Side-chain replacements in a minibinder against a Chloroflexota orphan protein

This site poses a problem of mixed chemistry. Its largely helical surface sets leucine, methionine and alanine side chains among histidines, amides and charged groups, so a binder must cover nonpolar patches without stranding the polar groups beside them. The target is an orphan protein from Chloroflexota, possibly one domain of it, and the binder has 86 residues. Every structure and binding effect described here is a computational prediction, not a measurement.

Target sequence: MNDYSPVITIQDEVMTFLLSSPTPEAIIAFHASDMAQARLQYLLDANRNGVLTDEKRAELDEASQINHFVMLLKAKAHHQVNAK

Starting binder: EEEEEEEEVIEKILDLIEELLDKEDWPEEDTYLDLDDVVEVLKEVLEIVPGSSDPEIQAEFILDALHSDGFSKSEVKEIIKRIREQ

Structure prediction before any mutation:
């Protein structure tokens, strides 16, 4: 059982993953955990229900930007793997 | 010649994304995120991936990424439409 950190975010998981010096193949296969995805869905639901605080809005915006970065990173990893 | 092949592959990828979009569980509720940001990123992705691997593999990873962003089916269709217009 890990610590009680109740918030697992895409931002943290991507940063931790990149610090592991992943191979291009690992990058292609990377997916945020179910818990990080569930957090994102919670933020989107809160936004829809009009209960999103400024802090959660900033978190939502950051998650979106990180996801876009990962998409581009995966494309570059695909290219590198297949260049040979 | 290479430009013609690349455009053909890109169109295949976009068509595959639309086909797969109907087969997966997608949110019906819009995110209200800025679609222009992802359109620009995906255009860069599409400049890279046509020469990388099979269009089906490329379409699947792109669709997985859009799904991970939480975009609605309607938003994904709008994203694709904007890409084709540009």
């Amino acid at each position: 059982m890990n610590d009680y950190s109740p918030v697992i975010t895409i931002q943290d998981e991507v940063m931790t993953f990149l610090l592991s010096s992943p191979t291009p193949e690992a990058i292609i296969a990377f997916h945020a955990s179910d818990m990080a995805q569930a957090r994102l869905q919670y933020l989107l639901d809160a936004n829809r229900n009009g209960v999103l605080t400024d802090e959660k809005r900033a978190e939502l915006d950051e998650a979106s930007q990180i996801n876009h970065f990962v998409m581009l990173l995966k494309a570059k990893a695909h290219h590198q793997v297949n260049a040979k | 010649e290479e430009e013609e092949e690349e455009e053909e592959v890109i169109e295949k990828i976009l068509d595959l994304i639309e086909e797969l979009l109907d087969k997966e569980d997608w949110p019906e509720e819009d995110t209200y995120l800025d679609l222009d940001d992802v359109v620009e990123v995906l255009k860069e992705v599409l400049e890279i991936v046509p020469g990388s691997s099979d269009p089906e593999i490329q379409a699947e990873f792109i669709l997985d990424a859009l799904h991970s962003d939480g975009f609605s089916k309607s938003e994904v269709k709008e994203i694709i439409k904007r890409i084709r217009e540009q």

In the starting model, the binder's second and third helices lie against the target from Asn67 to His79, while a binder loop reaches target Leu44, Arg48 and Leu60. Each round modifies the parent sequence, meaning the best design so far, and is compared with it. Replacements always refer to the binder.

Round 1. L42D+V45I alters the second helix, where Leu42 grazes target Met71 and Val45 rests against target Met71, Leu72 and Ala75. The variant is predicted to bind far more loosely than the parent sequence and is discarded. No reliable complex emerges. A charge beside the nonpolar patch, or extra bulk within it, could be responsible.

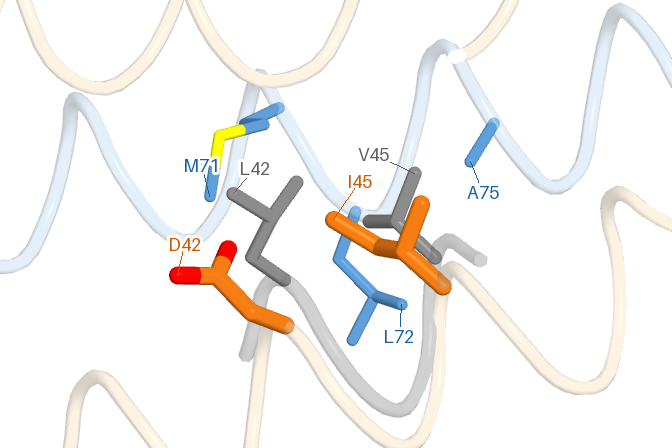
L42D and V45I near target Met71, Leu72 and Ala75, with old side chains gray, new ones orange and target residues blue. Dashes in these pictures mark polar contacts in a single prediction; the text follows the consensus of the predictions, so the two can differ.

Round 2. In E29Q+T31M+D64L, loop residue Glu29 starts with a salt bridge to target Arg48, despite nearby target Asp45. Thr31, in the same loop, contacts target Leu44, and third-helix Asp64 skims target His31. The replacements greatly weaken predicted binding and are dropped. The binder's placement becomes uncertain. Neutral glutamine cannot form the salt bridge, which is one possible cause among the three changes.

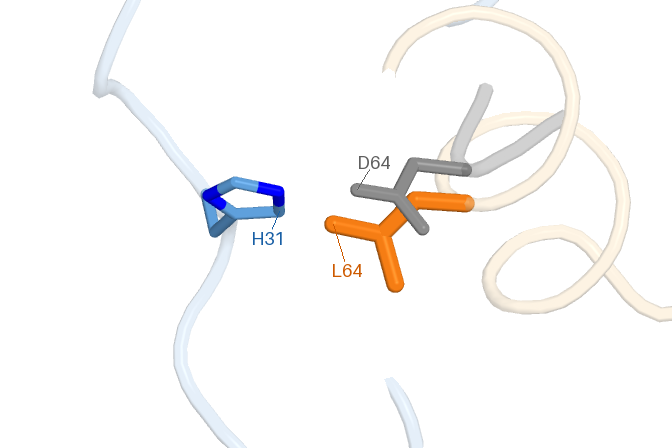
D64L near target His31, with the variant laid onto the parent's pose.

Round 3. V41L+V45A+F61R changes Val41, which meets target His68, Val45 on the nonpolar patch, and third-helix Phe61, which covers target Lys74, Ala75 and His78. The predicted hold on the target is far looser, so the parent sequence stays. No dependable pose is found. Alanine offers less nonpolar surface, and arginine would bring positive charge toward target Lys74, although neither effect is isolated.

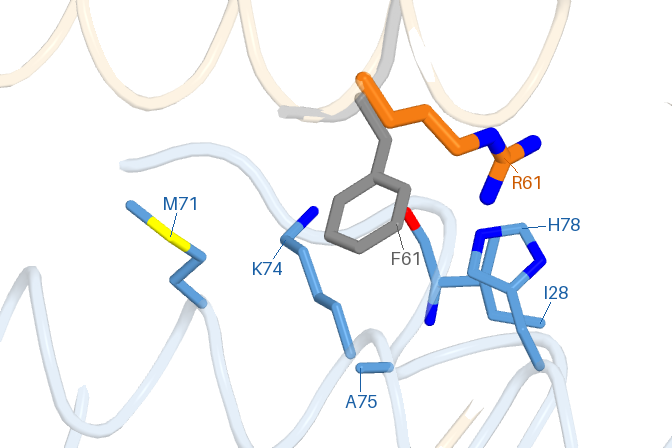
F61R near target Ile28, Met71, Lys74, Ala75 and His78, laid onto the parent's pose.

Round 4. E29A+L33Q+D37Y replaces the Glu29 that pairs with target Arg48, the loop's Leu33 against target Leu60, and second-helix Asp37, which brushes target His68. Carrying these, the binder is expected to attach far less firmly, and they are set aside. The complex is poorly defined, plausibly because the loop gives up both a charge pair and a leucine-to-leucine contact.

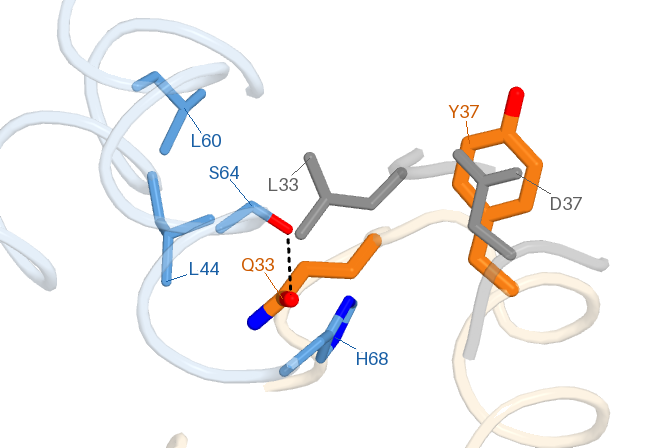
L33Q and D37Y with target Leu44, Leu60, Ser64 and His68.

Round 5. E44R+S68E concerns two marginal contacts: second-helix Glu44 with target Leu72, and third-helix Ser68 with target Gln37, Leu40 and Asn67. The predicted consequence is strengthened binding, and the variant becomes the parent sequence. Arg44 now lies against target Leu72, while Glu68 contacts and hydrogen-bonds to target His31. Binder Asp69 loses its packing against target Asn67. Longer side chains probably help by spanning gaps, but their separate contributions are unknown.

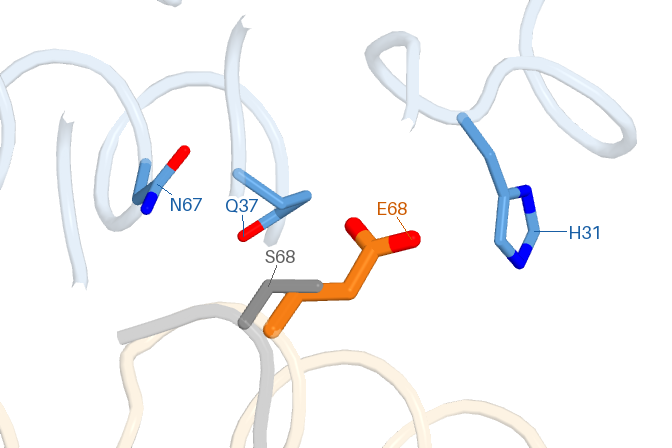
S68E with target His31, Gln37 and Asn67.

Round 6. A65E+D69M falls in the third helix, where Ala65 touches target Met71 and Asp69 hydrogen-bonds to target Asn67. This variant is predicted to bind better and is carried forward. Glu65 keeps the Met71 contact and adds a salt bridge to target Lys74. Met69 exchanges the hydrogen bond for packing against target Asn67, His68 and Met71. Together they appear to match the site's mixed character, covering the methionine while pairing the neighboring charge.

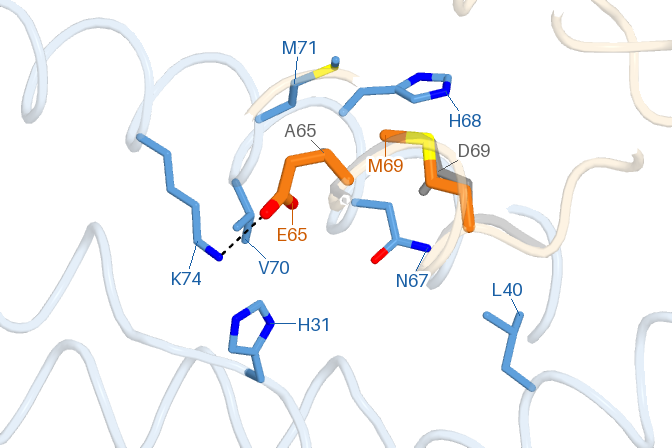
A65E and D69M with target Asn67, His68, Met71, Lys74 and nearby residues.

Round 7. T31S+L66Y replaces Thr31, which contacts target Leu44 and makes a backbone hydrogen bond to target Asn47, and third-helix Leu66, which sits against target Met71. The variant is likely far looser than the parent sequence in the model and is not kept. Its position on the target is unresolved. Serine lacks threonine's methyl group and may cover Leu44 less well, but this round cannot separate the two replacements.

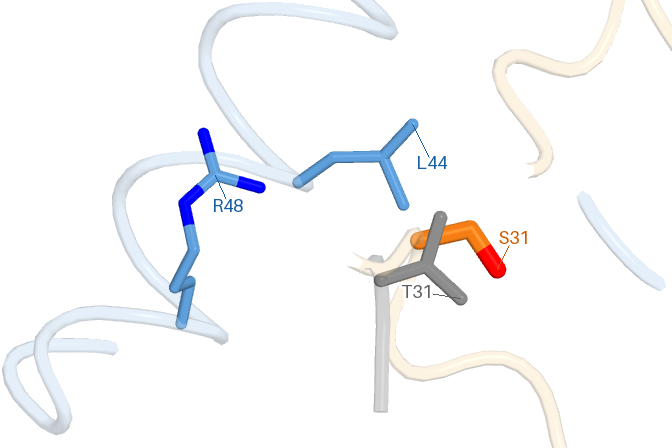
T31S near target Leu44 and Arg48, laid onto the parent's pose.

Round 8. Y32G+D37K removes the loop's Tyr32 ring from target Arg48 and reverses the charge of Asp37, at the fringe of target His68. These replacements leave predicted binding about as it is, and the parent sequence is retained. Gly32 only grazes target Asn47, and Lys37 remains marginal to His68. The ring seems dispensable in this combination, though offsetting effects are possible.

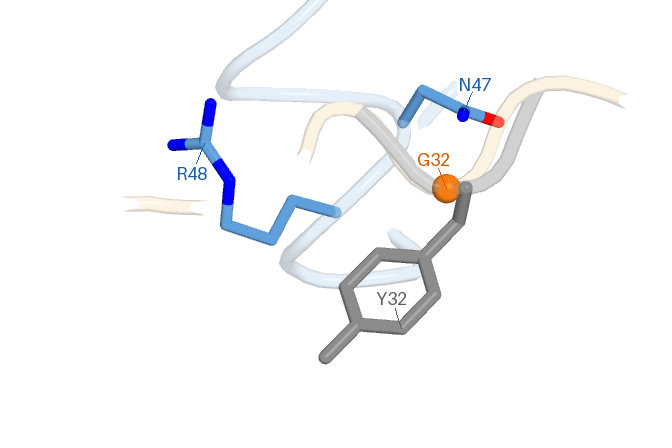
Y32G with target Asn47 and Arg48.

Round 9. V38A+I62L alters second-helix Val38, now scarcely in contact with target His68, and third-helix Ile62, which skims target Met71. The computed hold is far looser, and the pair is rejected. No trustworthy pose results. Such faint original contacts do not explain a loss this large.

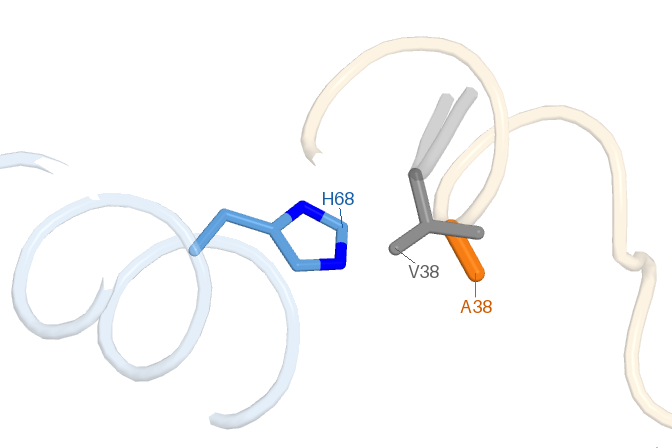
V38A with target His68.

Round 10. E29T+D30A addresses two loop residues that engage target Arg48, Glu29 through its salt bridge and Asp30 through a backbone hydrogen bond. With this pair, the binder is predicted to attach far less firmly, so the parent sequence stands. Thr29 still touches Arg48 and gains a backbone hydrogen bond to it, but the salt bridge is gone and Ala30 hardly reaches it. Removing two negative charges near an arginine probably costs more than the new bond returns.

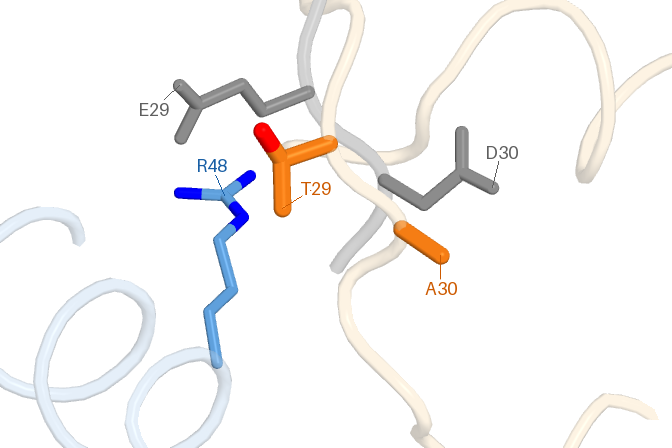
E29T and D30A with target Arg48.

Round 11. D30P+E47K+L66Y changes Asp30, whose backbone bonds to target Arg48, second-helix Glu47, which has no consistent target partner, and Leu66 against target Met71. The predicted consequence is greatly weakened binding, and none is adopted. The model cannot place the binder reliably. Proline removes a charge and constrains the backbone, which could disturb the loop, but it is not tested alone.

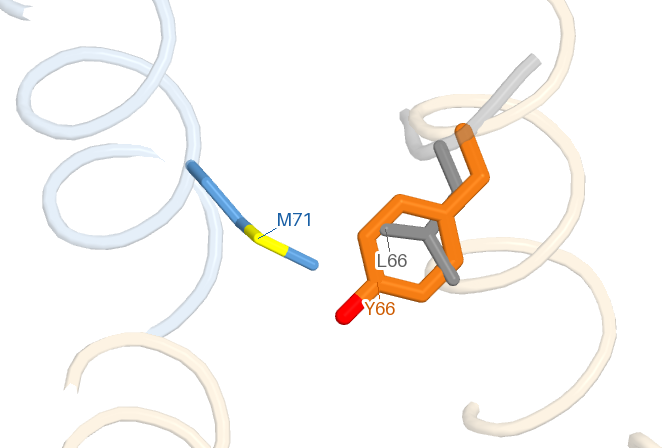
L66Y near target Met71, laid onto the parent's pose.

Round 12. I17V+V38A+L66Y combines first-helix Ile17, which lacks a regular target contact, with Val38 at the edge of target His68 and Leu66 against target Met71. This variant binds better in the prediction and becomes the parent sequence. Val17 stays off the interface, Ala38 remains marginal and Tyr66 takes over the Met71 contact, while binder Val45 loses touch with target Leu72. These contacts do not account for the gain. V38A and L66Y each appeared in unfavorable combinations earlier, so those losses may reflect their companions or the surrounding sequence.

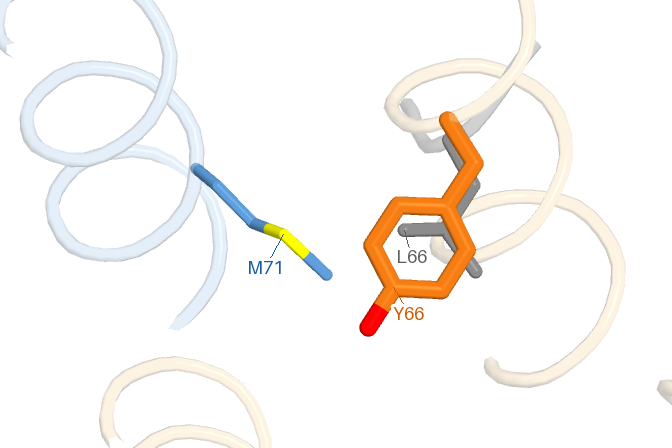
L66Y with target Met71.

Round 13. T31S+F71Y replaces Thr31, which engages target Leu44 and Asn47, and the binder's loop residue Phe71, which has no lasting target contact. The variant is predicted to be looser than the parent sequence and is discarded. Ser31 keeps the backbone bond to Asn47 but loses Leu44, and Tyr71 gains a hydrogen bond to target His68. Binder Val45 regains target Leu72 as Val41 loses it, and the Glu29 salt bridge disappears. A less securely seated loop around Ser31 may outweigh the new bond.

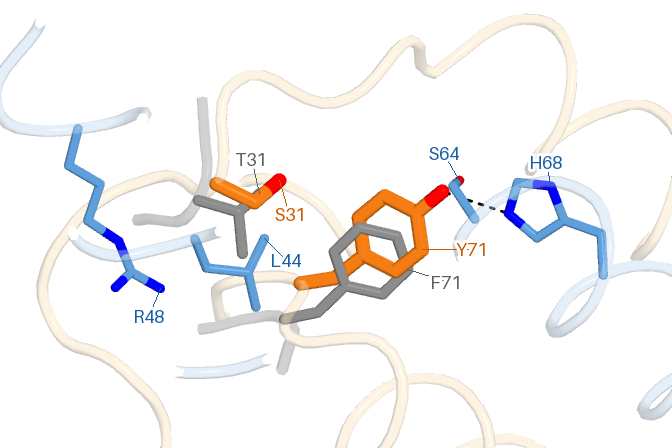
T31S and F71Y with target Leu44, Arg48, Ser64 and His68.

Round 14. D37K+S72A changes Asp37, which brushes target His68, and loop residue Ser72, which has no regular partner on the target. The pair sharply weakens predicted binding and is dropped. No well-defined complex is obtained. The contacts offer no explanation, particularly as D37K was tolerated alongside Y32G in round 8.

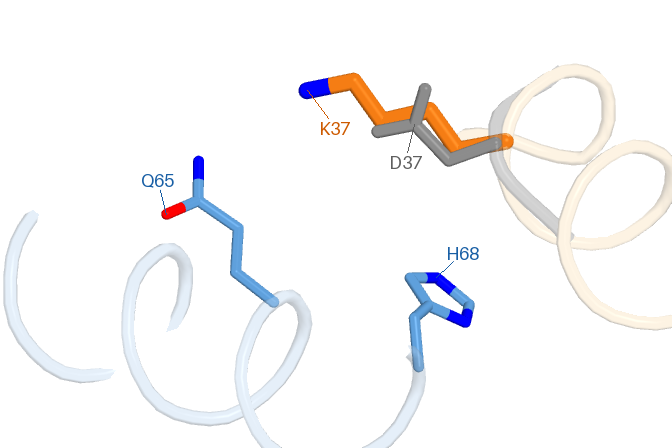
D37K near target Gln65 and His68, laid onto the parent's pose.

Round 15. E29D+D37K shortens Glu29, the salt-bridge partner of target Arg48, and again replaces Asp37 beside target His68. The modelled hold is looser, leaving the parent sequence in place. Asp29 touches Arg48 without forming the salt bridge. Lys37 now rests against His68, and binder Val41 loses contact with target Met71. Aspartate may be too short for the charge pair, although a contribution from Lys37 cannot be excluded.

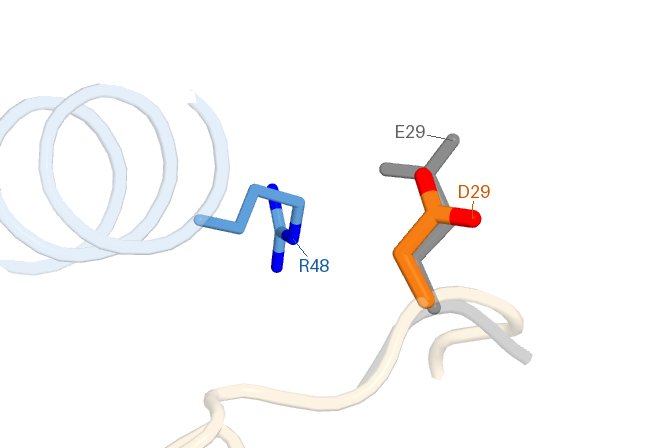
E29D with target Arg48.

Round 16. D30P+Y32G replaces two loop contacts with target Arg48, the Asp30 backbone bond and the Tyr32 ring. Carrying both, the binder is expected to attach far less firmly, and they are not kept. Its placement is indeterminate. Because Y32G was tolerated in round 8, suspicion falls on Pro30, or on the combined effect of proline and glycine on loop shape.

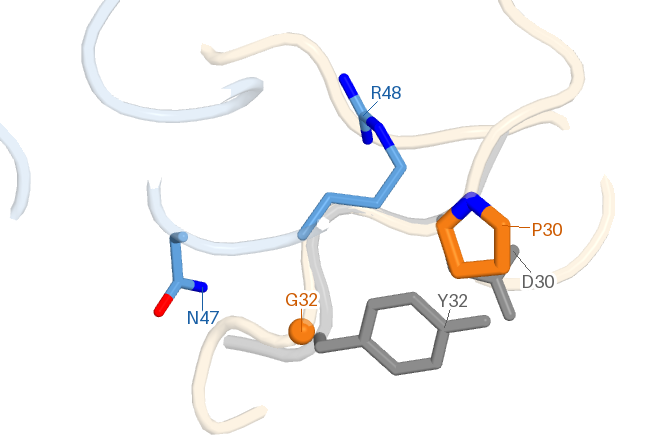
D30P and Y32G near target Asn47 and Arg48, laid onto the parent's pose.

The best design overall is that of round 12, which carries I17V+V38A+E44R+A65E+L66Y+S68E+D69M. It is predicted to bind far better than the starting binder, with a confidently modelled interface.

Final binder: EEEEEEEEVIEKILDLVEELLDKEDWPEEDTYLDLDDAVEVLKRVLEIVPGSSDPEIQAEFILDEYHEMGFSKSEVKEIIKRIREQ

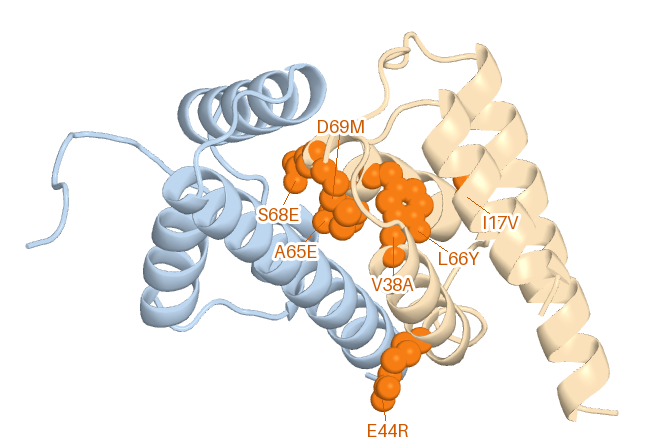
The final complex, with the target pale blue, the binder pale orange and side chains that differ from the start shown as orange spheres.

The predictions favor a nonpolar center around target Met71 and Ala75, supplied by binder Val41, Val45, Val49, Phe61, Ile62, Tyr66 and Met69. Binder Ile48 and Ser52 extend the interface toward target His79 and Asn82. At the rim, they favor long side chains: glutamate at binder position 65 for target Lys74, glutamate at 68 for target His31, and arginine at 44 against target Leu72. In the binder loop, they favor Glu29 and Asp30 beside target Arg48, with Thr31 and Leu33 covering target Leu44 and Leu60.

Every variant that replaces binder Glu29, Asp30 or Thr31 is predicted to bind worse, even when the replacement is conservative. The predictions likewise argue against the combinations that resize binder Val45 and put a charge at position 42 or 61. Since no replacement is tested alone, these preferences are best supported in the combinations described.